Recognition of bovine mannose-binding protein C by an antibody Fv

The target was the C-type lectin domain of mannose-binding protein C from Bos taurus: VGKKAFFTNGKKMPFNEVKTLCAQFQGRVATPMNAEENRALKDLVTEEAFLGITDQETEGKFVDLTGKGVTYQNWNDGEPNNASPGEHCVTLLSDGTWNDIACSASFLTVCE

The starting binder was an antibody Fv made of a VH and a VL chain: VH: EVQLVQSGAEVKKPGSSVKVSCKASGGNFRYLEISWVRQAPGQGLEWMGGIILLFGTINYAQKFQGRVTITADESTSTAYMELSSLRSEDTAVYYCARDLGYFAVIGDTEASWGQGTLVTVSS VL: NFMLTQPHSVSESPGKTVTISCTRSSGSIGSNHVYWYQQRPGSAPTTVIYRNSNRQSGVPDRFSGSIDSSSNSASLTISGLKTEDEADYYCQSLDSSTEAPVFGGGTKLTVL

The site comprised a target strand, A5 to F7, its flanking loop residues, and a helical surface that included F25, E36, E37, D43 and L44 and led into a loop at V45 and T46. CDR-H3 ran alongside the strand, pairing backbone to backbone. CDR-H1 and CDR-H2 lay over target A5 and F7, while VL met the stretch from target D43 to T46.

Residues are numbered sequentially along each chain, not by an antibody convention, and binder residues are marked VH or VL. All structures and effects on binding were computed, so they are plausible estimates and not measurements. Each design was made from the best one so far, called the parent.

1. The first design changed A to T at VH position 104. The alanine had formed a backbone hydrogen bond with target F6 and rested against target L44. Predicted binding after the substitution was greatly reduced, and the parent was kept. The variant could not be placed on the target with confidence. Threonine branches close to the backbone, and there was probably too little room for it beside target L44.

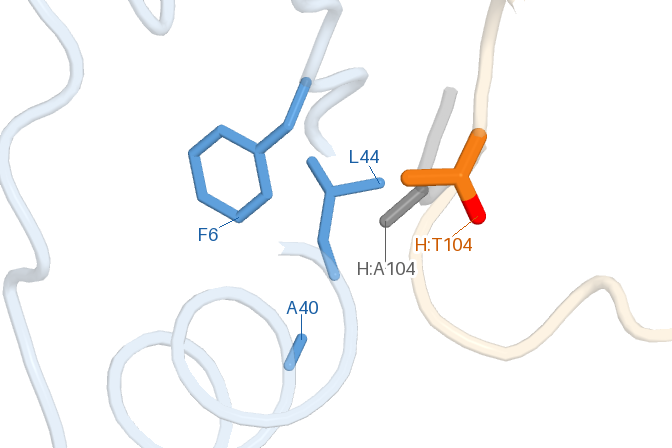
A to T at VH position 104 is shown near target F6, A40 and L44, with the old side chain gray, the new one orange and target residues blue. These views use one predicted model apiece and draw its polar contacts as dashes; a bond that most other predictions lack is treated as absent in the text.

2. This design combined Y to T at VH position 102, F to L at VH 103 and G to N at VH 107. The tyrosine had paired with the backbone of target T8 and lain against T8 and N9, the phenylalanine had met target F7, and the glycine had grazed target E36. All told, the variant was predicted to bind more weakly, and it was set aside. No reliable arrangement of the complex emerged. Smaller side chains may have covered the strand less well, but no single substitution could be blamed.

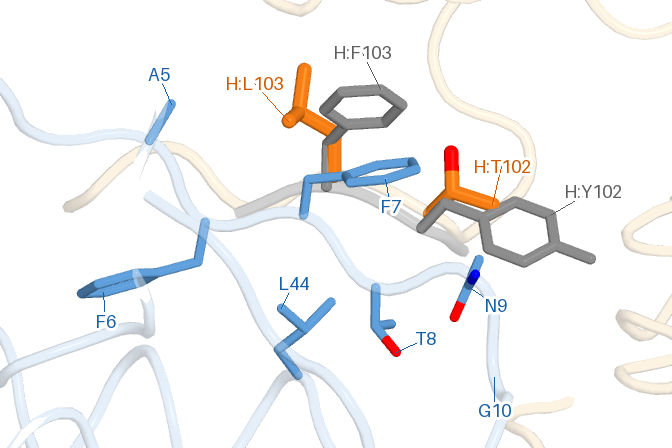
Y to T at VH position 102 and F to L at VH position 103 are shown along target A5 to G10 and near L44.

3. The substitutions were V to I at VH position 105, G to D at VH 107 and E to K at VH 110. The valine had brushed target K4 and A5, the glycine had brushed target E36, and the glutamate had made no lasting contact. Modelled binding trailed far behind that of the parent, which stayed in place. The position of the variant on the target was uncertain. An aspartate near target E36 could have caused charge repulsion, although the other substitutions may have mattered as much.

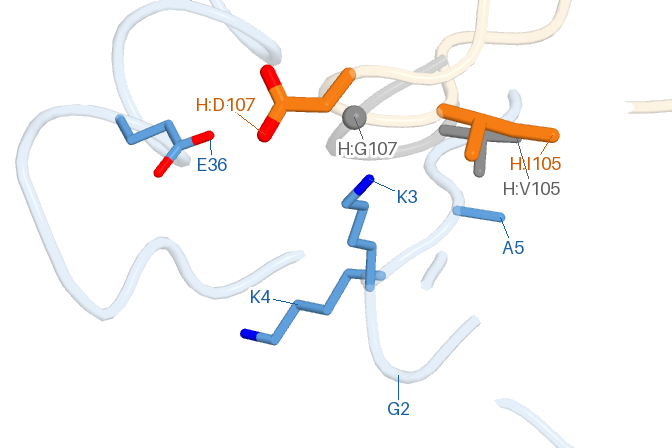
V to I at VH position 105 and G to D at VH position 107 are shown with target G2 to A5 and E36.

4. R was changed to Y at VL position 51, in CDR-L2, where the arginine had leaned on target D43 and L44. The substitution was a predicted loss for binding and was not retained. It yielded no dependable picture of the interface. A flexible, positively charged side chain presumably suited the acidic target D43 better than a rigid, neutral ring.

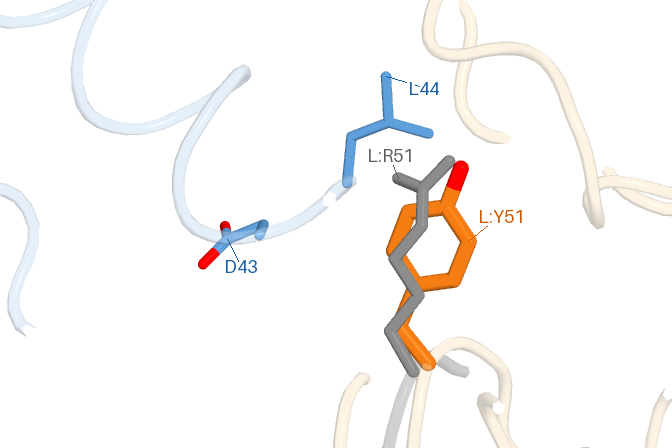
R to Y at VL position 51 is shown beside target D43 and L44.

5. V was changed to L at VH position 105, which had made only glancing contact with target K4 and A5. Computed binding after the substitution was reduced, so the valine stayed. The complex was too uncertain for new contacts to be read. Valine favors an extended backbone more than leucine does, and it may have helped shape CDR-H3 for pairing with the target strand.

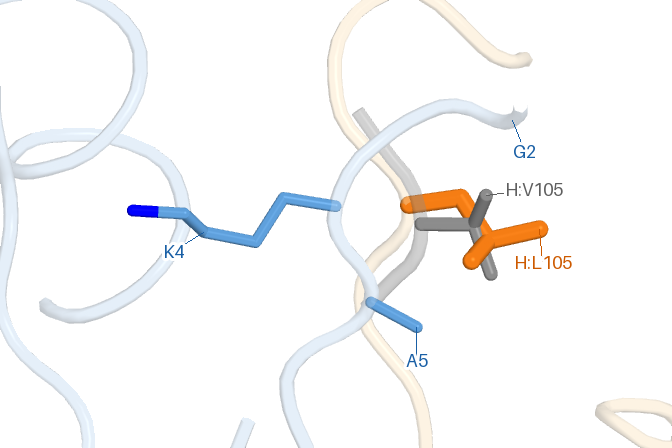
V to L at VH position 105 is shown with target G2, K4 and A5.

6. This design joined Y to H at VH position 102 with N to S at VL 32 and P to E at VL 101. The tyrosine had bonded to the backbone of target T8 and touched T8 and N9, whereas neither VL residue had a persistent contact. Overall, the variant was predicted to bind far more strongly, and it became the parent. VH H102 kept the backbone bond and lay against target N9, and the new VL residues still made no regular contact. The smaller, polar ring may have suited this polar loop, or the VL substitutions may have acted through loop shape. The contacts did not explain the gain or show which substitution supplied it.

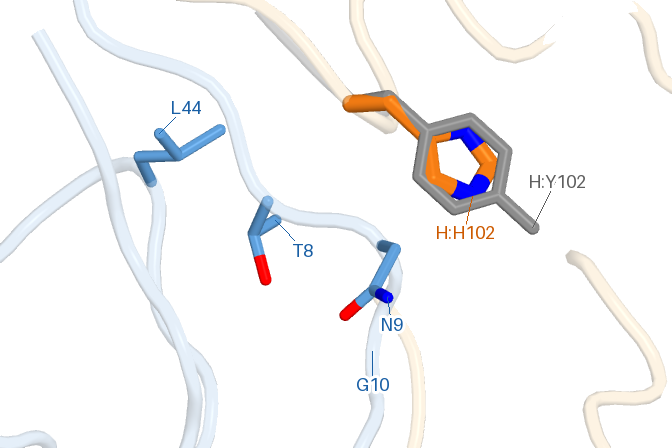
Y to H at VH position 102 is shown with target T8, N9, G10 and L44.

7. The substitutions were L to D at VH position 54, I to V at VH 106 and Y to T at VL 50. In the parent, the leucine had covered target F7 and F25, and the isoleucine had paired with the backbone of target K4 while touching K4, E36 and E37. The tyrosine, a framework residue, had no stable contact. Predicted binding fell far short of the parent's, and the design was dropped. VH D54 only skimmed target A5 and F25, whereas VH V106 kept the isoleucine's contacts and added target F6 and A40. Nearby, VH F55 shifted from target T8 and N9 to F6 and C111. Placing a charge at an aromatic patch was the likeliest cause, though it was not tested alone.

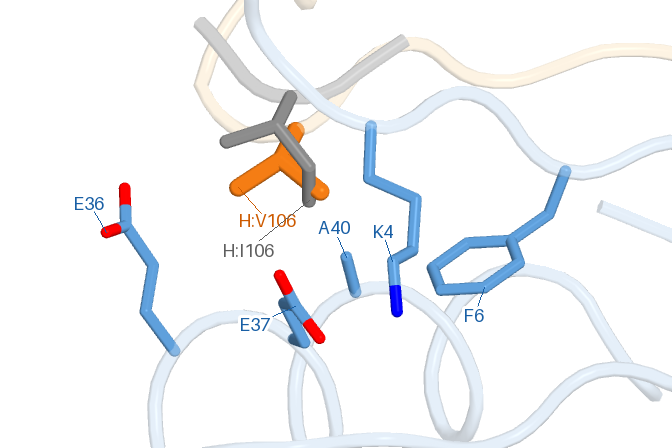
I to V at VH position 106 is shown among target K4, F6, E36, E37 and A40.

8. H was changed to R at VL position 33, in CDR-L1. The histidine had hydrogen-bonded to the backbone of target D43 and rested on L44 and T46. The substitution was roughly neutral for predicted binding, and the parent was kept. The arginine bonded to the backbone of target K42, D43 and V45 and still met T46, but no longer lay against L44. VH H102 also lost touch with target N9. The added hydrogen bonds may simply have offset the lost packing and the cost of ordering a long side chain.

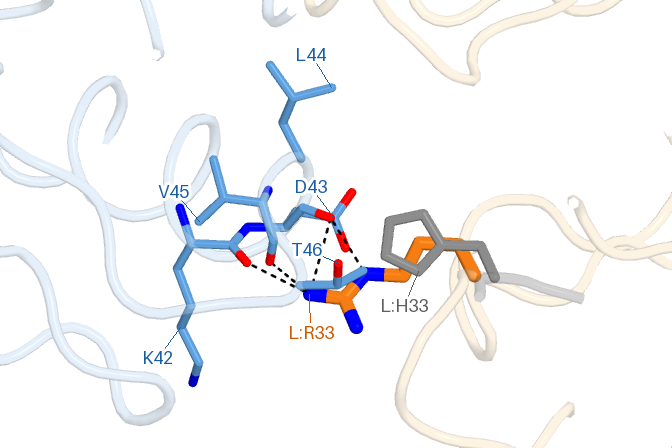
H to R at VL position 33 is shown against target K42 to T46.

9. The next design changed H to Y at VL position 33, replacing the same histidine at target D43, L44 and T46. Expected binding after the substitution was sharply reduced, and the histidine was retained. The tyrosine bonded to the backbone of target D43 and V45 and lay across L44 to T46. VL R51 gained contacts with target D43 and L44, while VH H102 again left target N9. These contacts did not account for the loss. Possibly the large, rigid ring fitted with a strain that histidine and the flexible arginine avoided.

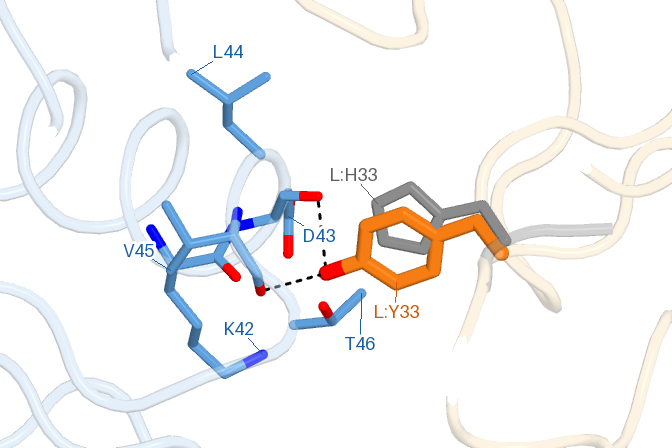
H to Y at VL position 33 is shown against target K42 to T46.

10. E was changed to G at VH position 33, a CDR-H1 residue with no sustained target contact. On balance, the variant was predicted to bind more weakly, and it was not carried forward. The glycine made no regular contact either. VH H102 parted from target N9, but that had also happened at no net cost in design 8. An indirect effect, such as a loosening of the binder's loops, seemed more likely.

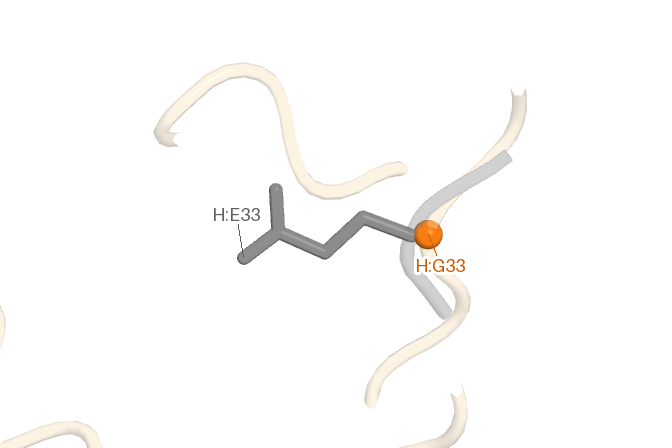
E to G at VH position 33 is shown, with no target residue near enough to be drawn.

11. G was changed to E at VH position 101, where CDR-H3 had lightly touched target T8 and L44. Modelled binding surpassed that of the parent, and this design took its place. The glutamate kept those light contacts and just reached target T46, while VL H33 gained a hydrogen bond to the backbone of target L44. With so little direct contact, the benefit may have come from replacing a flexible glycine next to the strand-pairing segment.

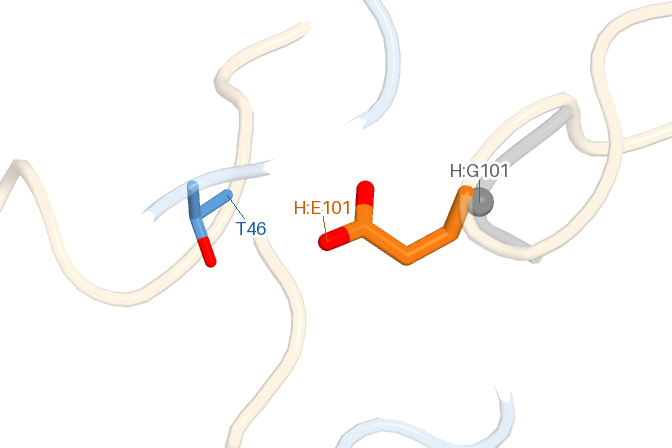
G to E at VH position 101 is shown near target T46.

12. A was changed to G at VH position 104, where the alanine had paired with target F6 and touched L44. The substitution was a large predicted loss for binding, and the alanine stayed. Glycine preserved the backbone bond but lost the contact with target L44, as VL H33 lost its bond to that residue. VH V105 settled against target A5. Taken with the threonine of design 1, this suggested a space that a methyl group just filled, although glycine's flexibility may also have counted.

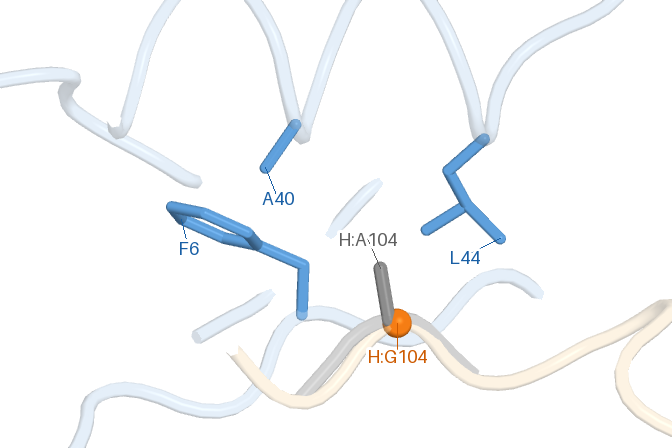
A to G at VH position 104 is shown with target F6, A40 and L44.

13. F was changed to Q at VH position 55, in CDR-H2, where the ring had spanned target F7, T8, N9 and F25. Predicted binding after the substitution was reduced, and the parent stood. The glutamine reached target F7 and F25 but not T8 or N9, and VH H102 picked up a contact with target F7. A polar amide was probably a poorer partner than a phenyl ring for this aromatic patch.

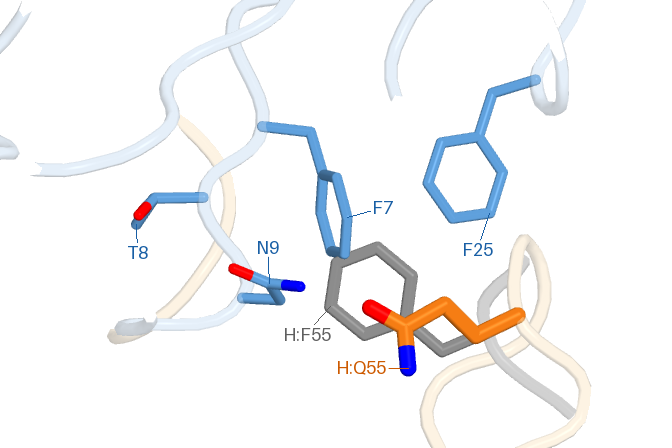
F to Q at VH position 55 is shown with target F7, T8, N9 and F25.

14. R was changed to K at VL position 51. In this parent, the arginine had lain against target D43 and formed a salt bridge with it. All told, the variant was predicted to bind about as well, and the arginine was kept. The lysine touched target D43 and L44 without a steady salt bridge, and the hydrogen bonds from VL H33 to target L44 and from VL N54 to target D43 disappeared. Set beside the tyrosine of design 4, this implied that a flexible cation mattered more than any exact bonding geometry.

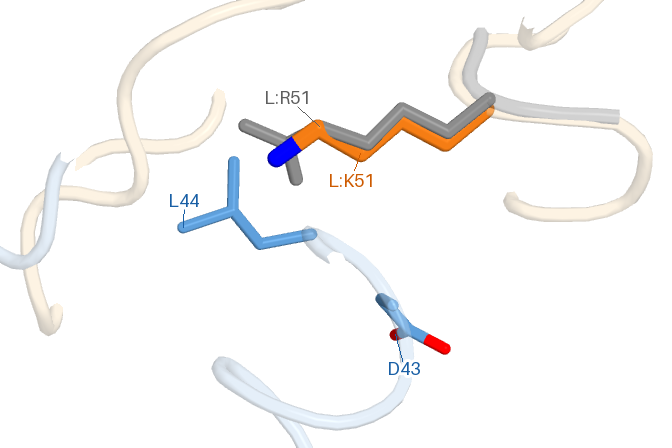
R to K at VL position 51 is shown beside target D43 and L44.

15. F was changed to I at VH position 103, where the ring had rested on target F7. Computed binding exceeded that of the parent, and the variant became the new parent. The isoleucine also rested on target F7. VH V105 gained contact with target K3, while VL H33 lost its bond to target L44. A compact, β-branched side chain may have favored the extended backbone while preserving the hydrophobic contact. The leucine of design 2 lacked that branching, though it was not tested alone.

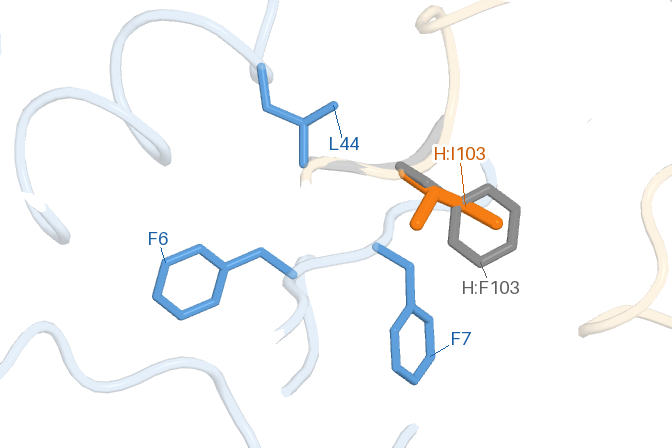
F to I at VH position 103 is shown with target F6, F7 and L44.

16. This design combined F to W at VH position 55, I to M at VH 103 and G to R at VL 30. The phenylalanine had covered target F7, T8, N9 and F25, the isoleucine had met target F7, and the glycine had grazed target T46. The combination was a large predicted loss for binding and was discarded. Each new residue touched the same partners as the old, and VL R51 added target L44, so the contacts offered no explanation. The bulk of tryptophan or the loss of β-branching could have contributed, but the effects could not be separated.

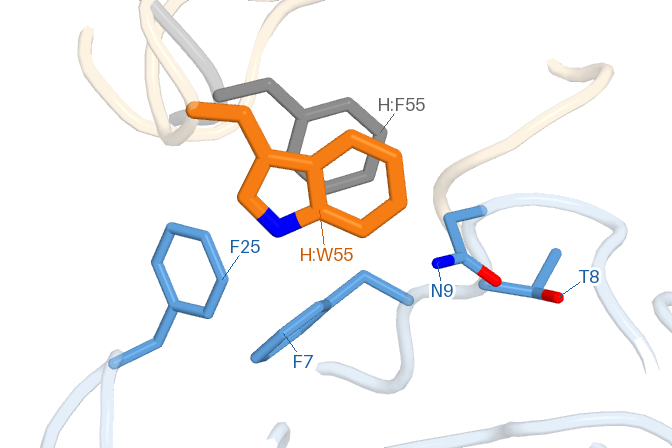
F to W at VH position 55 is shown with target F7, T8, N9 and F25.

The best design overall was design 15: VH: EVQLVQSGAEVKKPGSSVKVSCKASGGNFRYLEISWVRQAPGQGLEWMGGIILLFGTINYAQKFQGRVTITADESTSTAYMELSSLRSEDTAVYYCARDLEHIAVIGDTEASWGQGTLVTVSS VL: NFMLTQPHSVSESPGKTVTISCTRSSGSIGSSHVYWYQQRPGSAPTTVIYRNSNRQSGVPDRFSGSIDSSSNSASLTISGLKTEDEADYYCQSLDSSTEAEVFGGGTKLTVL

It differed from the start by G to E at VH 101, Y to H at VH 102, F to I at VH 103, N to S at VL 32 and P to E at VL 101. Its interface was modelled with confidence, and it was predicted to bind far better than the starting Fv.

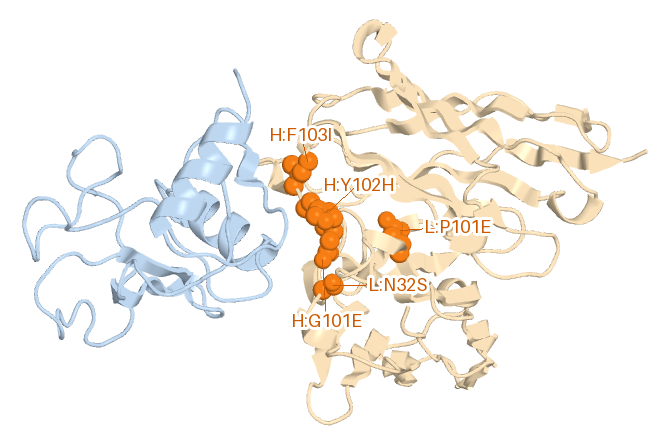
The whole final complex is shown with the target pale blue, the binder pale orange and the side chains that differ from the start as orange spheres.

The predictions favored a binder that paired with the target strand, through backbone bonds from VH 102, 104 and 106 to target T8, F6 and K4. Along that segment they preferred glutamate to glycine at VH 101, isoleucine at VH 103, alanine at VH 104 and valine at VH 105. Histidine at VH 102 was favored as part of a group with VL S32 and E101. On one flank, the aromatic patch of target F7 and F25 was best served by VH F55, probably with a hydrophobic neighbor at VH 54. On the other, target D43 to T46 accepted arginine or lysine at VL 51 and histidine or arginine at VL 33.

The predictions disfavored threonine or glycine at VH 104, leucine at VH 105, glutamine at VH 55, tyrosine at VL 33 or 51, glycine at VH 33 and, less certainly, a negative charge at VH 54. Close fit along the paired strand appeared to count for more than extra contacts at its margins.